Mutational analysis of a nanobody modelled against a DUF971 domain-containing protein

The starting design was a 118-residue nanobody (VHH) that sat mainly through CDR2 on its target, a DUF971 domain-containing protein from Planctomycetota. All structures and changes in binding reported here were computed, not measured.

Target sequence: MTPSRLVGTADGLTLEWPDGQRGTVTWKTLRDRCPCAVCRVARAETTPLPDLPVLSLAEARPLRATAMNPVGNYAYQVDFNDGHRSGIFPFDLLRQLSVPSVG

Starting design: QVQLQESGGGLVQAGGSLRLSCAASGTKLPLYNMGWYRQAPGKEREFVATIYVHGFELYADSVKGRFTISRDNAKNTVYLQMNSLKPEDTAVYYCAVYEGRRREPDYWGQGTQVTVSS

The two are predicted to dock like this:
């Protein structure tokens, strides 16, 4: 099922679906759940993370997408403002990660 | 080469609405992501909204819920509907085009002035 509308703001991604369902997912959730090989390996490891946040430099800004591009007829590729561009999110993963936001 | 022409700016009272248009020539919509930026006096140009070829809409936090971006592929035109305007929205509004997957605009329009009086 392909999303019928995609709206991004600083808060995250809102998805509308042809069956009328609507959901929202934060950019942080998408980034944390990125399905690329590097991110899957990182999630599988018990790796201590540095305490130094990316927030200490000129690039310290809220996480958000800078681009979303379709991949075939099954997914979107999301570019994040931290430079991560390898995340390909299938439509059913986007729906799974979104929280329903009925009025 | 893409040439962009903005229109629809003007003077409006706070709480009012304006609709900006940007007609593109020398390009085929929907092959380009297109957007709007604005620059107030004494400030750096800031992002307002982008609409992607596939219809993804991205908004700056300062305009979310008040502005709506849209496109008309038949007219090669992108629009910005601006509702509930505030004096802080006073700026020159620029249309912008991104080639390919670029994260910064490649082409800019001449700009259209929007002035919101209190």
């Amino acid at each position: 099922m392909t999303p019928s509308r995609l709206v991004g703001t600083a808060d995250g991604l809102t998805l509308e679906w042809p069956d009328g369902q609507r959901g929202t997912v934060t950019w942080k959730t998408l980034r944390d759940r990125c399905p690329c090989a590097v991110c899957r390996v990182a999630r599988a490891e018990t790796t201590p993370l540095p305490d130094l946040p990316v927030l200490s430099l000129a690039e310290a800004r809220p996480l958000r997408a800078t681009a979303m591009n379709p991949v075939g007829n099954y997914a979107y590729q999301v570019d994040f403002n931290d430079g991560h561009r390898s995340g390909i999110f299938p439509f059913d993963l986007l729906r799974q990660l979104s929280v329903p936001s009925v009025g | 080469q893409v040439q962009l022409q903005e229109s629809g700016g003007g003077l409006v009272q706070a709480g009012g609405s304006l609709r900006l248009s940007c007609a593109a020539s020398g390009t085929k919509l929907p092959l380009y992501n297109m957007g709007w930026y604005r620059q107030a006096p004494g400030k750096e140009r800031e992002f307002v909204a982008t609409i992607y070829v596939h219809g993804f809409e991205l908004y700056a936090d300062s305009v979310k819920g008040r502005f709506t971006i849209s496109r008309d592929n038949a007219k090669n035109t992108v629009y910005l509907q601006m509702n509930s305007l505030k004096p802080e929205d006073t700026a020159v509004y620029y249309c912008a085009v991104y080639e390919g997957r670029r994260r910064e605009p490649d082409y800019w329009g001449q700009g259209t002035q929007v002035t919101v009086s209190s």

Residues were numbered sequentially along each chain, without an antibody numbering scheme. Binder E57 and Y59 formed backbone hydrogen bonds with the target strand carrying L6 and G8, and E57 made a salt bridge with target R5. Binder F56 lay against target L6, V7, G8 and M68, while binder Y52 and H54 hydrogen-bonded to the backbone of target T66 and M68, respectively. Further salt bridges joined framework K64 to target D11 and CDR3 R101 to target D79. Each candidate was made from, and compared with, the best design so far, termed the template. All mutations were in the binder.

(1) Y52L+R101K changed CDR2 and CDR3. Y52 had bonded to the target's T66 backbone and touched A67, while R101 had engaged target N69, Q77 and D79. Predicted affinity diminished versus the template, which was kept. No reliable pose was obtained. Leucine lacks a hydroxyl and lysine offers fewer hydrogen bonds than arginine, so either mutation may have cost polar contacts.

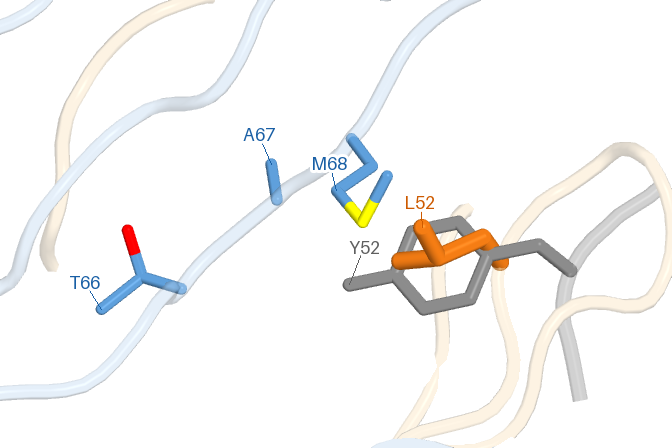
Y52L near target T66, A67 and M68, with the old side chain gray, the new one orange and target residues blue. Dashes in these pictures mark polar contacts in a single prediction; the text follows the consensus of the predictions, so the two can differ.

(2) Y52W+L58Y enlarged two CDR2 residues: Y52, beside target T66 and A67, and L58, which had touched only target G8. In comparison to the template, this candidate showed a large gain in predicted affinity. W52 rested on target T66 and A67 without the former hydrogen bond. Y58 reached target G8, T9, W27 and R64 and hydrogen-bonded to the backbone of T9 and A10. Its ring and hydroxyl plausibly used a surface that leucine had left open, although neither mutation was tested alone. Both were carried forward.

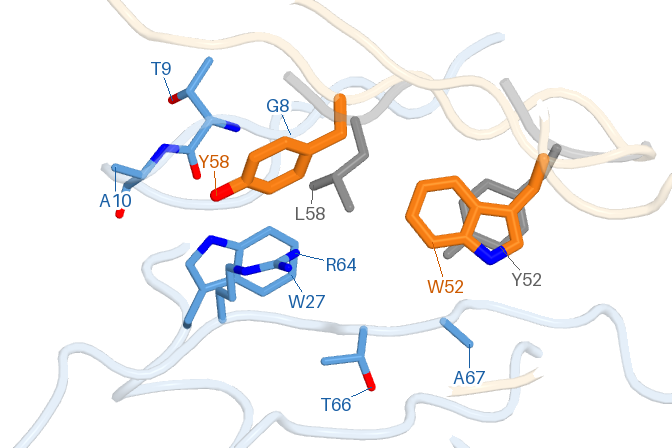
Y52W+L58Y with target G8, T9, A10, W27, R64, T66 and A67.

(3) N33R+W52M replaced a CDR1 asparagine without persistent target contact and the tryptophan lying on target T66 and A67. Modelled target engagement improved, and this candidate became the template. R33 hydrogen-bonded to the target's T66 backbone, and M52 contacted target A67 and M68. Elsewhere, binder F56 gained contact with target A67, and binder R101 a hydrogen bond to target Q77. Arginine may have taken over the original polar role of Y52 while flexible methionine fitted the adjacent nonpolar surface.

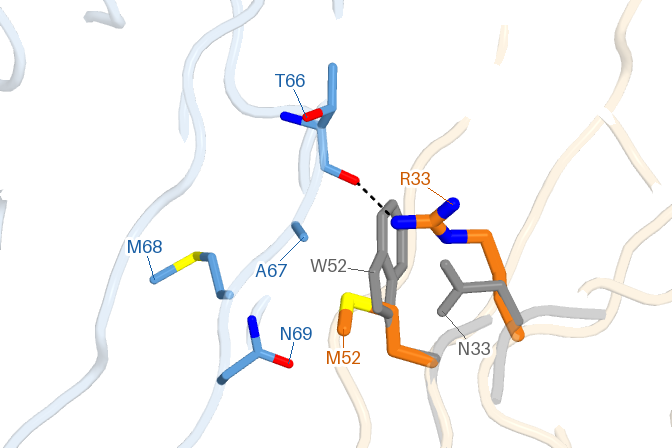
N33R+W52M with target T66, A67, M68 and N69.

(4) R33H+F56Y altered the arginine bonded to target T66 and the CDR2 phenylalanine nestled among target L6, G8, L13, W27, A65, A67 and M68. The pair seemed to hurt predicted binding severely. The binder could not be placed with confidence. Histidine may have been too short to reach the backbone, and a tyrosine hydroxyl would be costly to bury in such nonpolar surroundings.

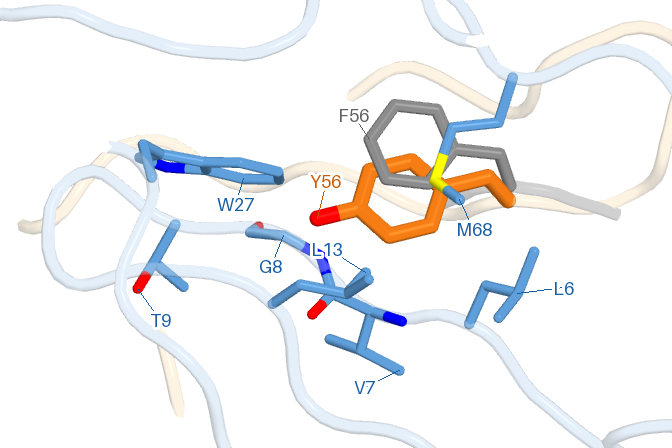
F56Y laid onto the template pose, with target L6, L13, W27 and M68.

(5) F56M+Y58I removed two CDR2 rings, one from that hydrophobic patch and one from target G8, T9, A10, W27 and R64. Computed affinity fell far below that of the template. The new contacts were uncertain, but both replacements offered less flat packing surface, and isoleucine had no hydroxyl for hydrogen bonding, which may account for the loss.

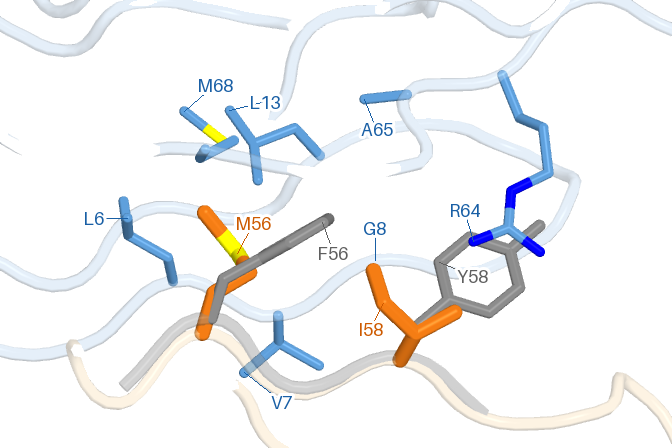
F56M+Y58I laid onto the template pose, with target L6, G8, L13, R64 and M68.

(6) F56D+Y59H changed the phenylalanine in the hydrophobic patch and the CDR2 tyrosine that lay on target V7 and paired with the G8 backbone. Relative to the template, the candidate showed a large loss of predicted affinity. No dependable pose emerged. Placing a carboxylate among nonpolar side chains was probably unfavorable, though the histidine could also have contributed.

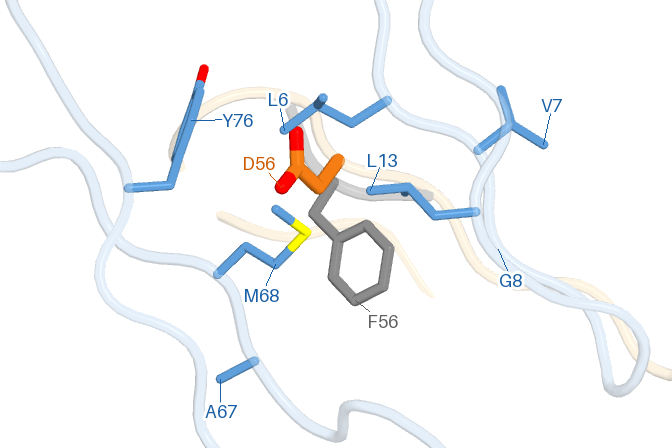
F56D laid onto the template pose, with target L6, L13, A67 and M68.

(7) Y32T+Y58L replaced a CDR1 tyrosine hydrogen-bonded to target N69 and restored leucine where Y58 had spanned target G8 to A10, W27 and R64. Modelled engagement was greatly reduced. T32 made no lasting contact, and L58 again touched only target G8. This was consistent with a useful role for Y58, but the simultaneous loss of the bond to target N69 prevented a clean attribution.

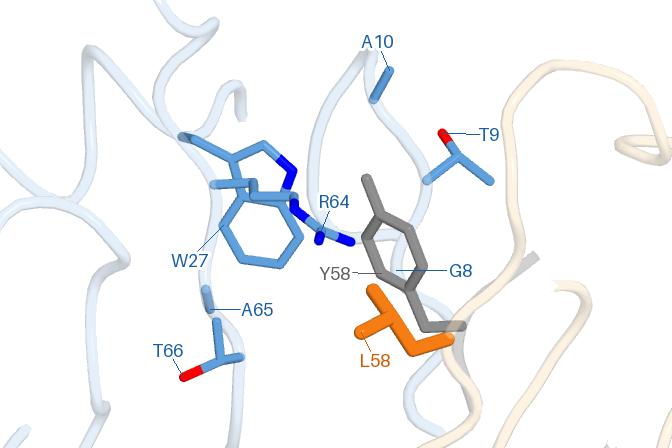
Y58L with target G8, T9, A10, W27 and R64.

(8) F56Y+Y59R modified the ring in the hydrophobic patch and the tyrosine covering target V7. The combination appeared very harmful to predicted binding, and its pose was unresolved. The added hydroxyl may again have been poorly accommodated, while arginine would have put a positive charge beside the target's valine, on the strand that also carries R5.

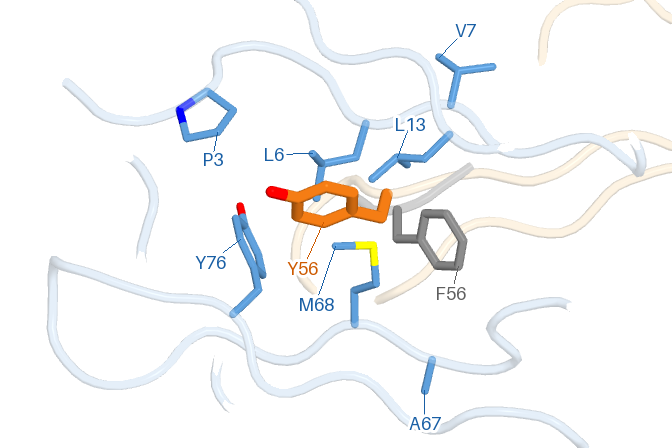
F56Y laid onto the template pose, with target L6, L13, M68 and Y76.

(9) E57Q+Y59H changed both strand-pairing residues of CDR2. E57 had touched target R5 and V7, formed a salt bridge with R5 and bonded to the L6 and G8 backbone; Y59 had engaged target V7 and G8. Expected affinity dropped sharply versus the template. No contacts could be assigned reliably. Neutral glutamine would forfeit the salt bridge, and histidine might cover the valine less well.

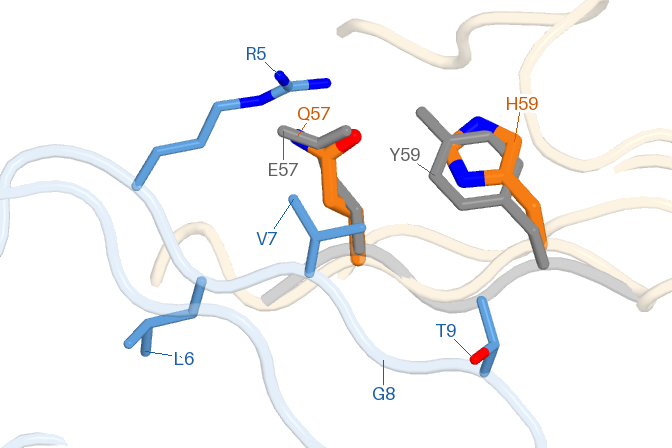
E57Q+Y59H laid onto the template pose, with target R5 through T9.

(10) Y32F+E57R removed the hydroxyl of the tyrosine bonded to target N69 and reversed the charge facing target R5. Compared with the template, the binder lost much of its predicted affinity. Its placement was uncertain, but repulsion between the two arginines and a missing hydrogen bond were both plausible causes.

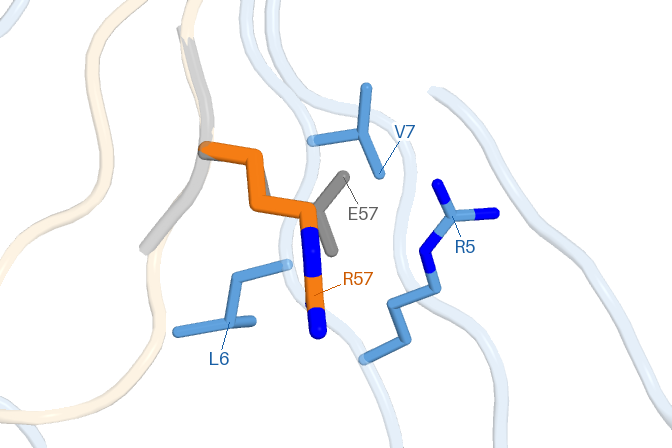
E57R laid onto the template pose, with target R5, L6 and V7.

(11) G55A+E57I replaced a CDR2 glycine that grazed target L6 and the glutamate paired with target R5. Computed engagement was far weaker than the template's, with no trustworthy pose. Like glutamine and arginine, isoleucine could not supply the negative charge at position 57, suggesting a shared cause. The effect of the alanine could not be separated.

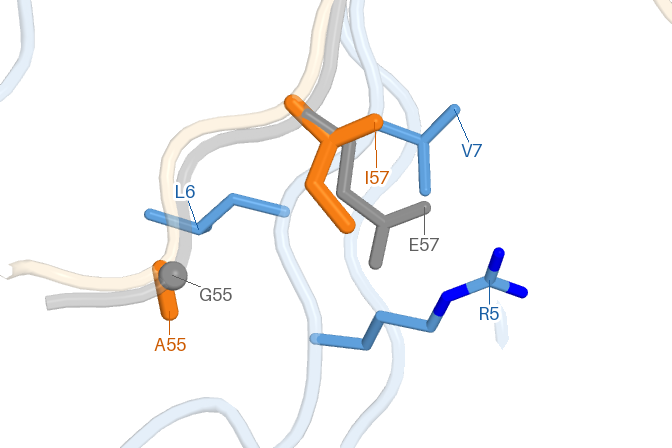
G55A+E57I laid onto the template pose, with target R5, L6 and V7.

(12) R33L+Y59H exchanged the arginine bonded to the target's T66 backbone and the tyrosine on target V7. These mutations seemed to impair predicted binding greatly. The modelled complex was too uncertain to interpret. A leucine side chain cannot donate a hydrogen bond, however, and the smaller, more polar histidine may have weakened packing along the strand.

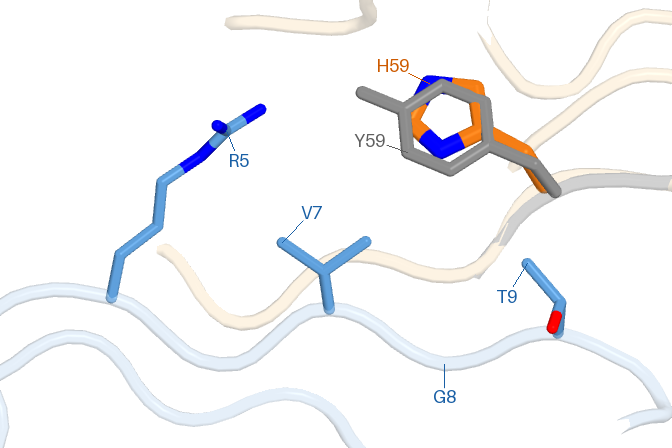
Y59H laid onto the template pose, with target R5, V7, G8 and T9.

(13) Y59F+R101H altered the tyrosine on target V7 and the CDR3 arginine that bonded to target Q77 and D79 near the like-charged R85. Predicted affinity was much diminished versus the template, and no pose was well supported. Histidine, shorter and mostly neutral, would probably lose the salt bridge to target D79, although a role for the tyrosine hydroxyl was not excluded.

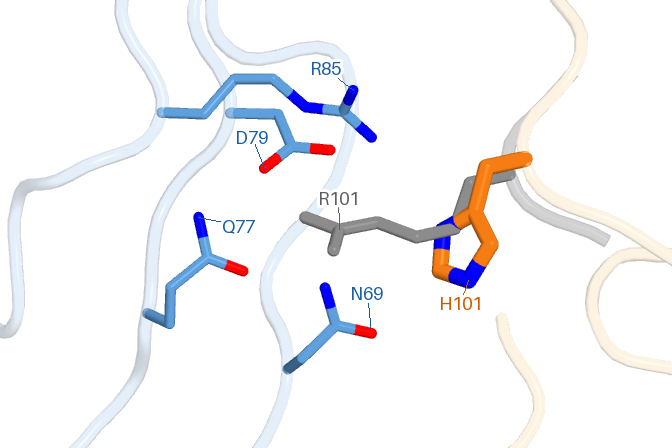
R101H laid onto the template pose, with target N69, Q77, D79 and R85.

(14) F56G+Y59W deleted the side chain occupying the hydrophobic patch and enlarged the ring on target V7. Against the template, this candidate showed a large loss of computed affinity. It could not be positioned reliably. Glycine would have left the patch uncovered and may have loosened CDR2, and tryptophan may have fitted poorly along the strand.

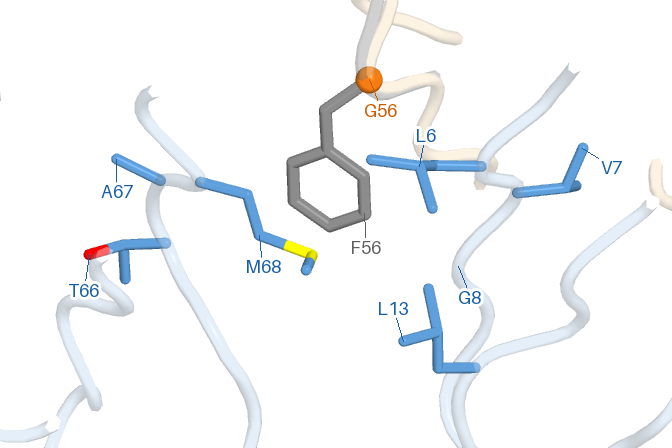
F56G laid onto the template pose, with target L6, L13, A67 and M68.

(15) M52I+F56Y changed two CDR2 residues that had both contacted target A67 and M68. Modelled engagement was strongly reduced, and the binding geometry remained undetermined. Branched isoleucine may have adapted less readily than methionine. F56Y had now fared badly with three different partners, which implicated its hydroxyl without isolating it.

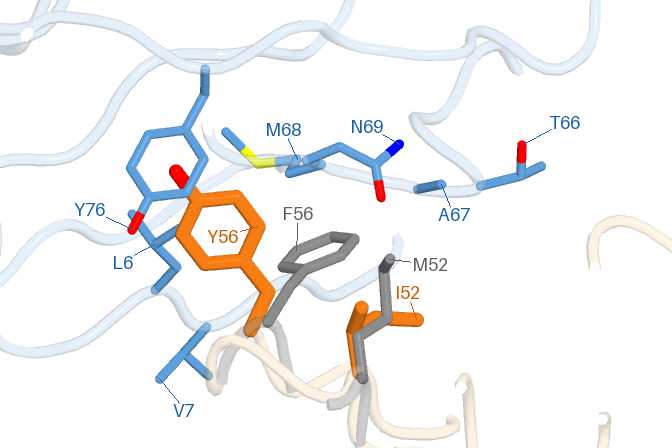
M52I+F56Y laid onto the template pose, with target L6, T66, A67 and M68.

(16) Y32R+Y58Q put flexible polar residues in place of the tyrosines that engaged target N69 and the surface around target T9, W27 and R64. The pair appeared to weaken predicted binding considerably. R32 only brushed target A67 and N69, and Q58 only skimmed target G8, R64, A65 and T66. Polarity alone evidently did not reproduce the tyrosines' hydrogen bonds, perhaps because these needed a rigid ring for positioning.

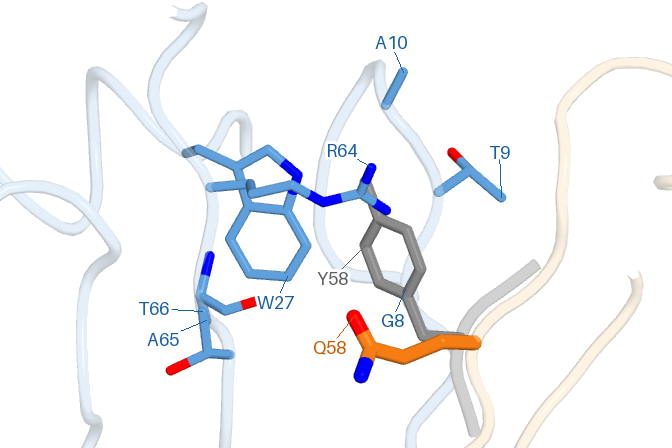
Y58Q with target G8, T9, A10, W27 and R64.

(17) G55F+Y98W enlarged the CDR2 glycine that grazed target L6 and a CDR3 tyrosine without persistent target contact. Predicted affinity improved over the template, and both mutations were carried forward. F55 still only grazed target L6, and W98 made no lasting contact. Binder R103 no longer lay near the like-charged target R61, but the contacts of the mutated residues did not explain the gain.

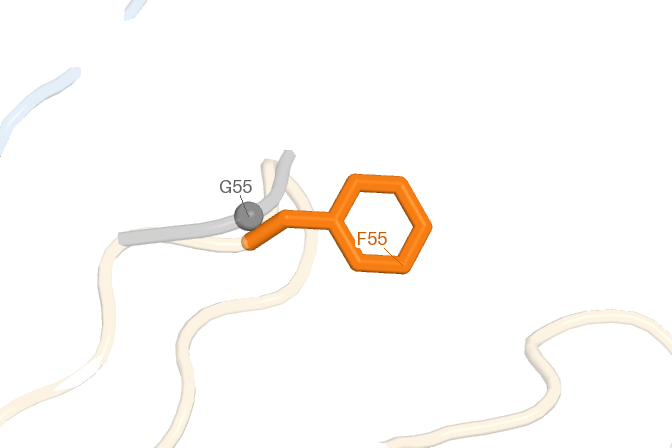
G55F, with no target residue close enough to be drawn.

Candidate 17 was the best design overall, carrying N33R+Y52M+G55F+L58Y+Y98W relative to the start. Its predicted binding was far better than that of the starting design, and its interface was modelled with confidence.

Final design: QVQLQESGGGLVQAGGSLRLSCAASGTKLPLYRMGWYRQAPGKEREFVATIMVHFFEYYADSVKGRFTISRDNAKNTVYLQMNSLKPEDTAVYYCAVWEGRRREPDYWGQGTQVTVSS

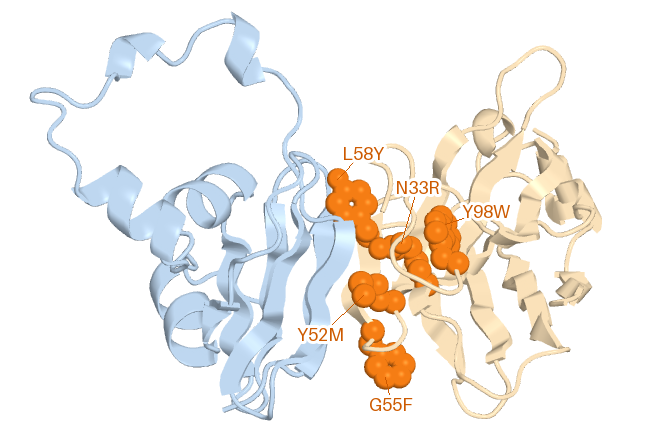
The final complex, with the target pale blue, the binder pale orange and side chains that differ from the start as orange spheres.

Taken together, the predictions favored a binder whose CDR2 paired with the target backbone at L6 and G8 and presented four particular side chains. These were phenylalanine at 56 for the hydrophobic patch around target L13, W27 and M68; glutamate at 57 for target R5; tyrosine at 58 to lie against target W27 and R64 and bond to the T9 and A10 backbone; and tyrosine at 59 over target V7.

Around this core, the favored binder had flexible, nonpolar M52 on target A67, hydrogen bonds from Y32 to target N69 and from R33 to the target's T66 backbone, and salt bridges from K64 and R101 to target D11 and D79. Large aromatics were accepted at binder positions 55 and 98 without a clear contact role.

Because mutations always came in pairs, each single-position preference remained an inference. With that limit, the predictions argued against polar or smaller residues at binder position 56, loss of the negative charge at 57, replacement of the tyrosines at 32, 58 and 59, and shorter substitutes for the arginines at 33 and 101.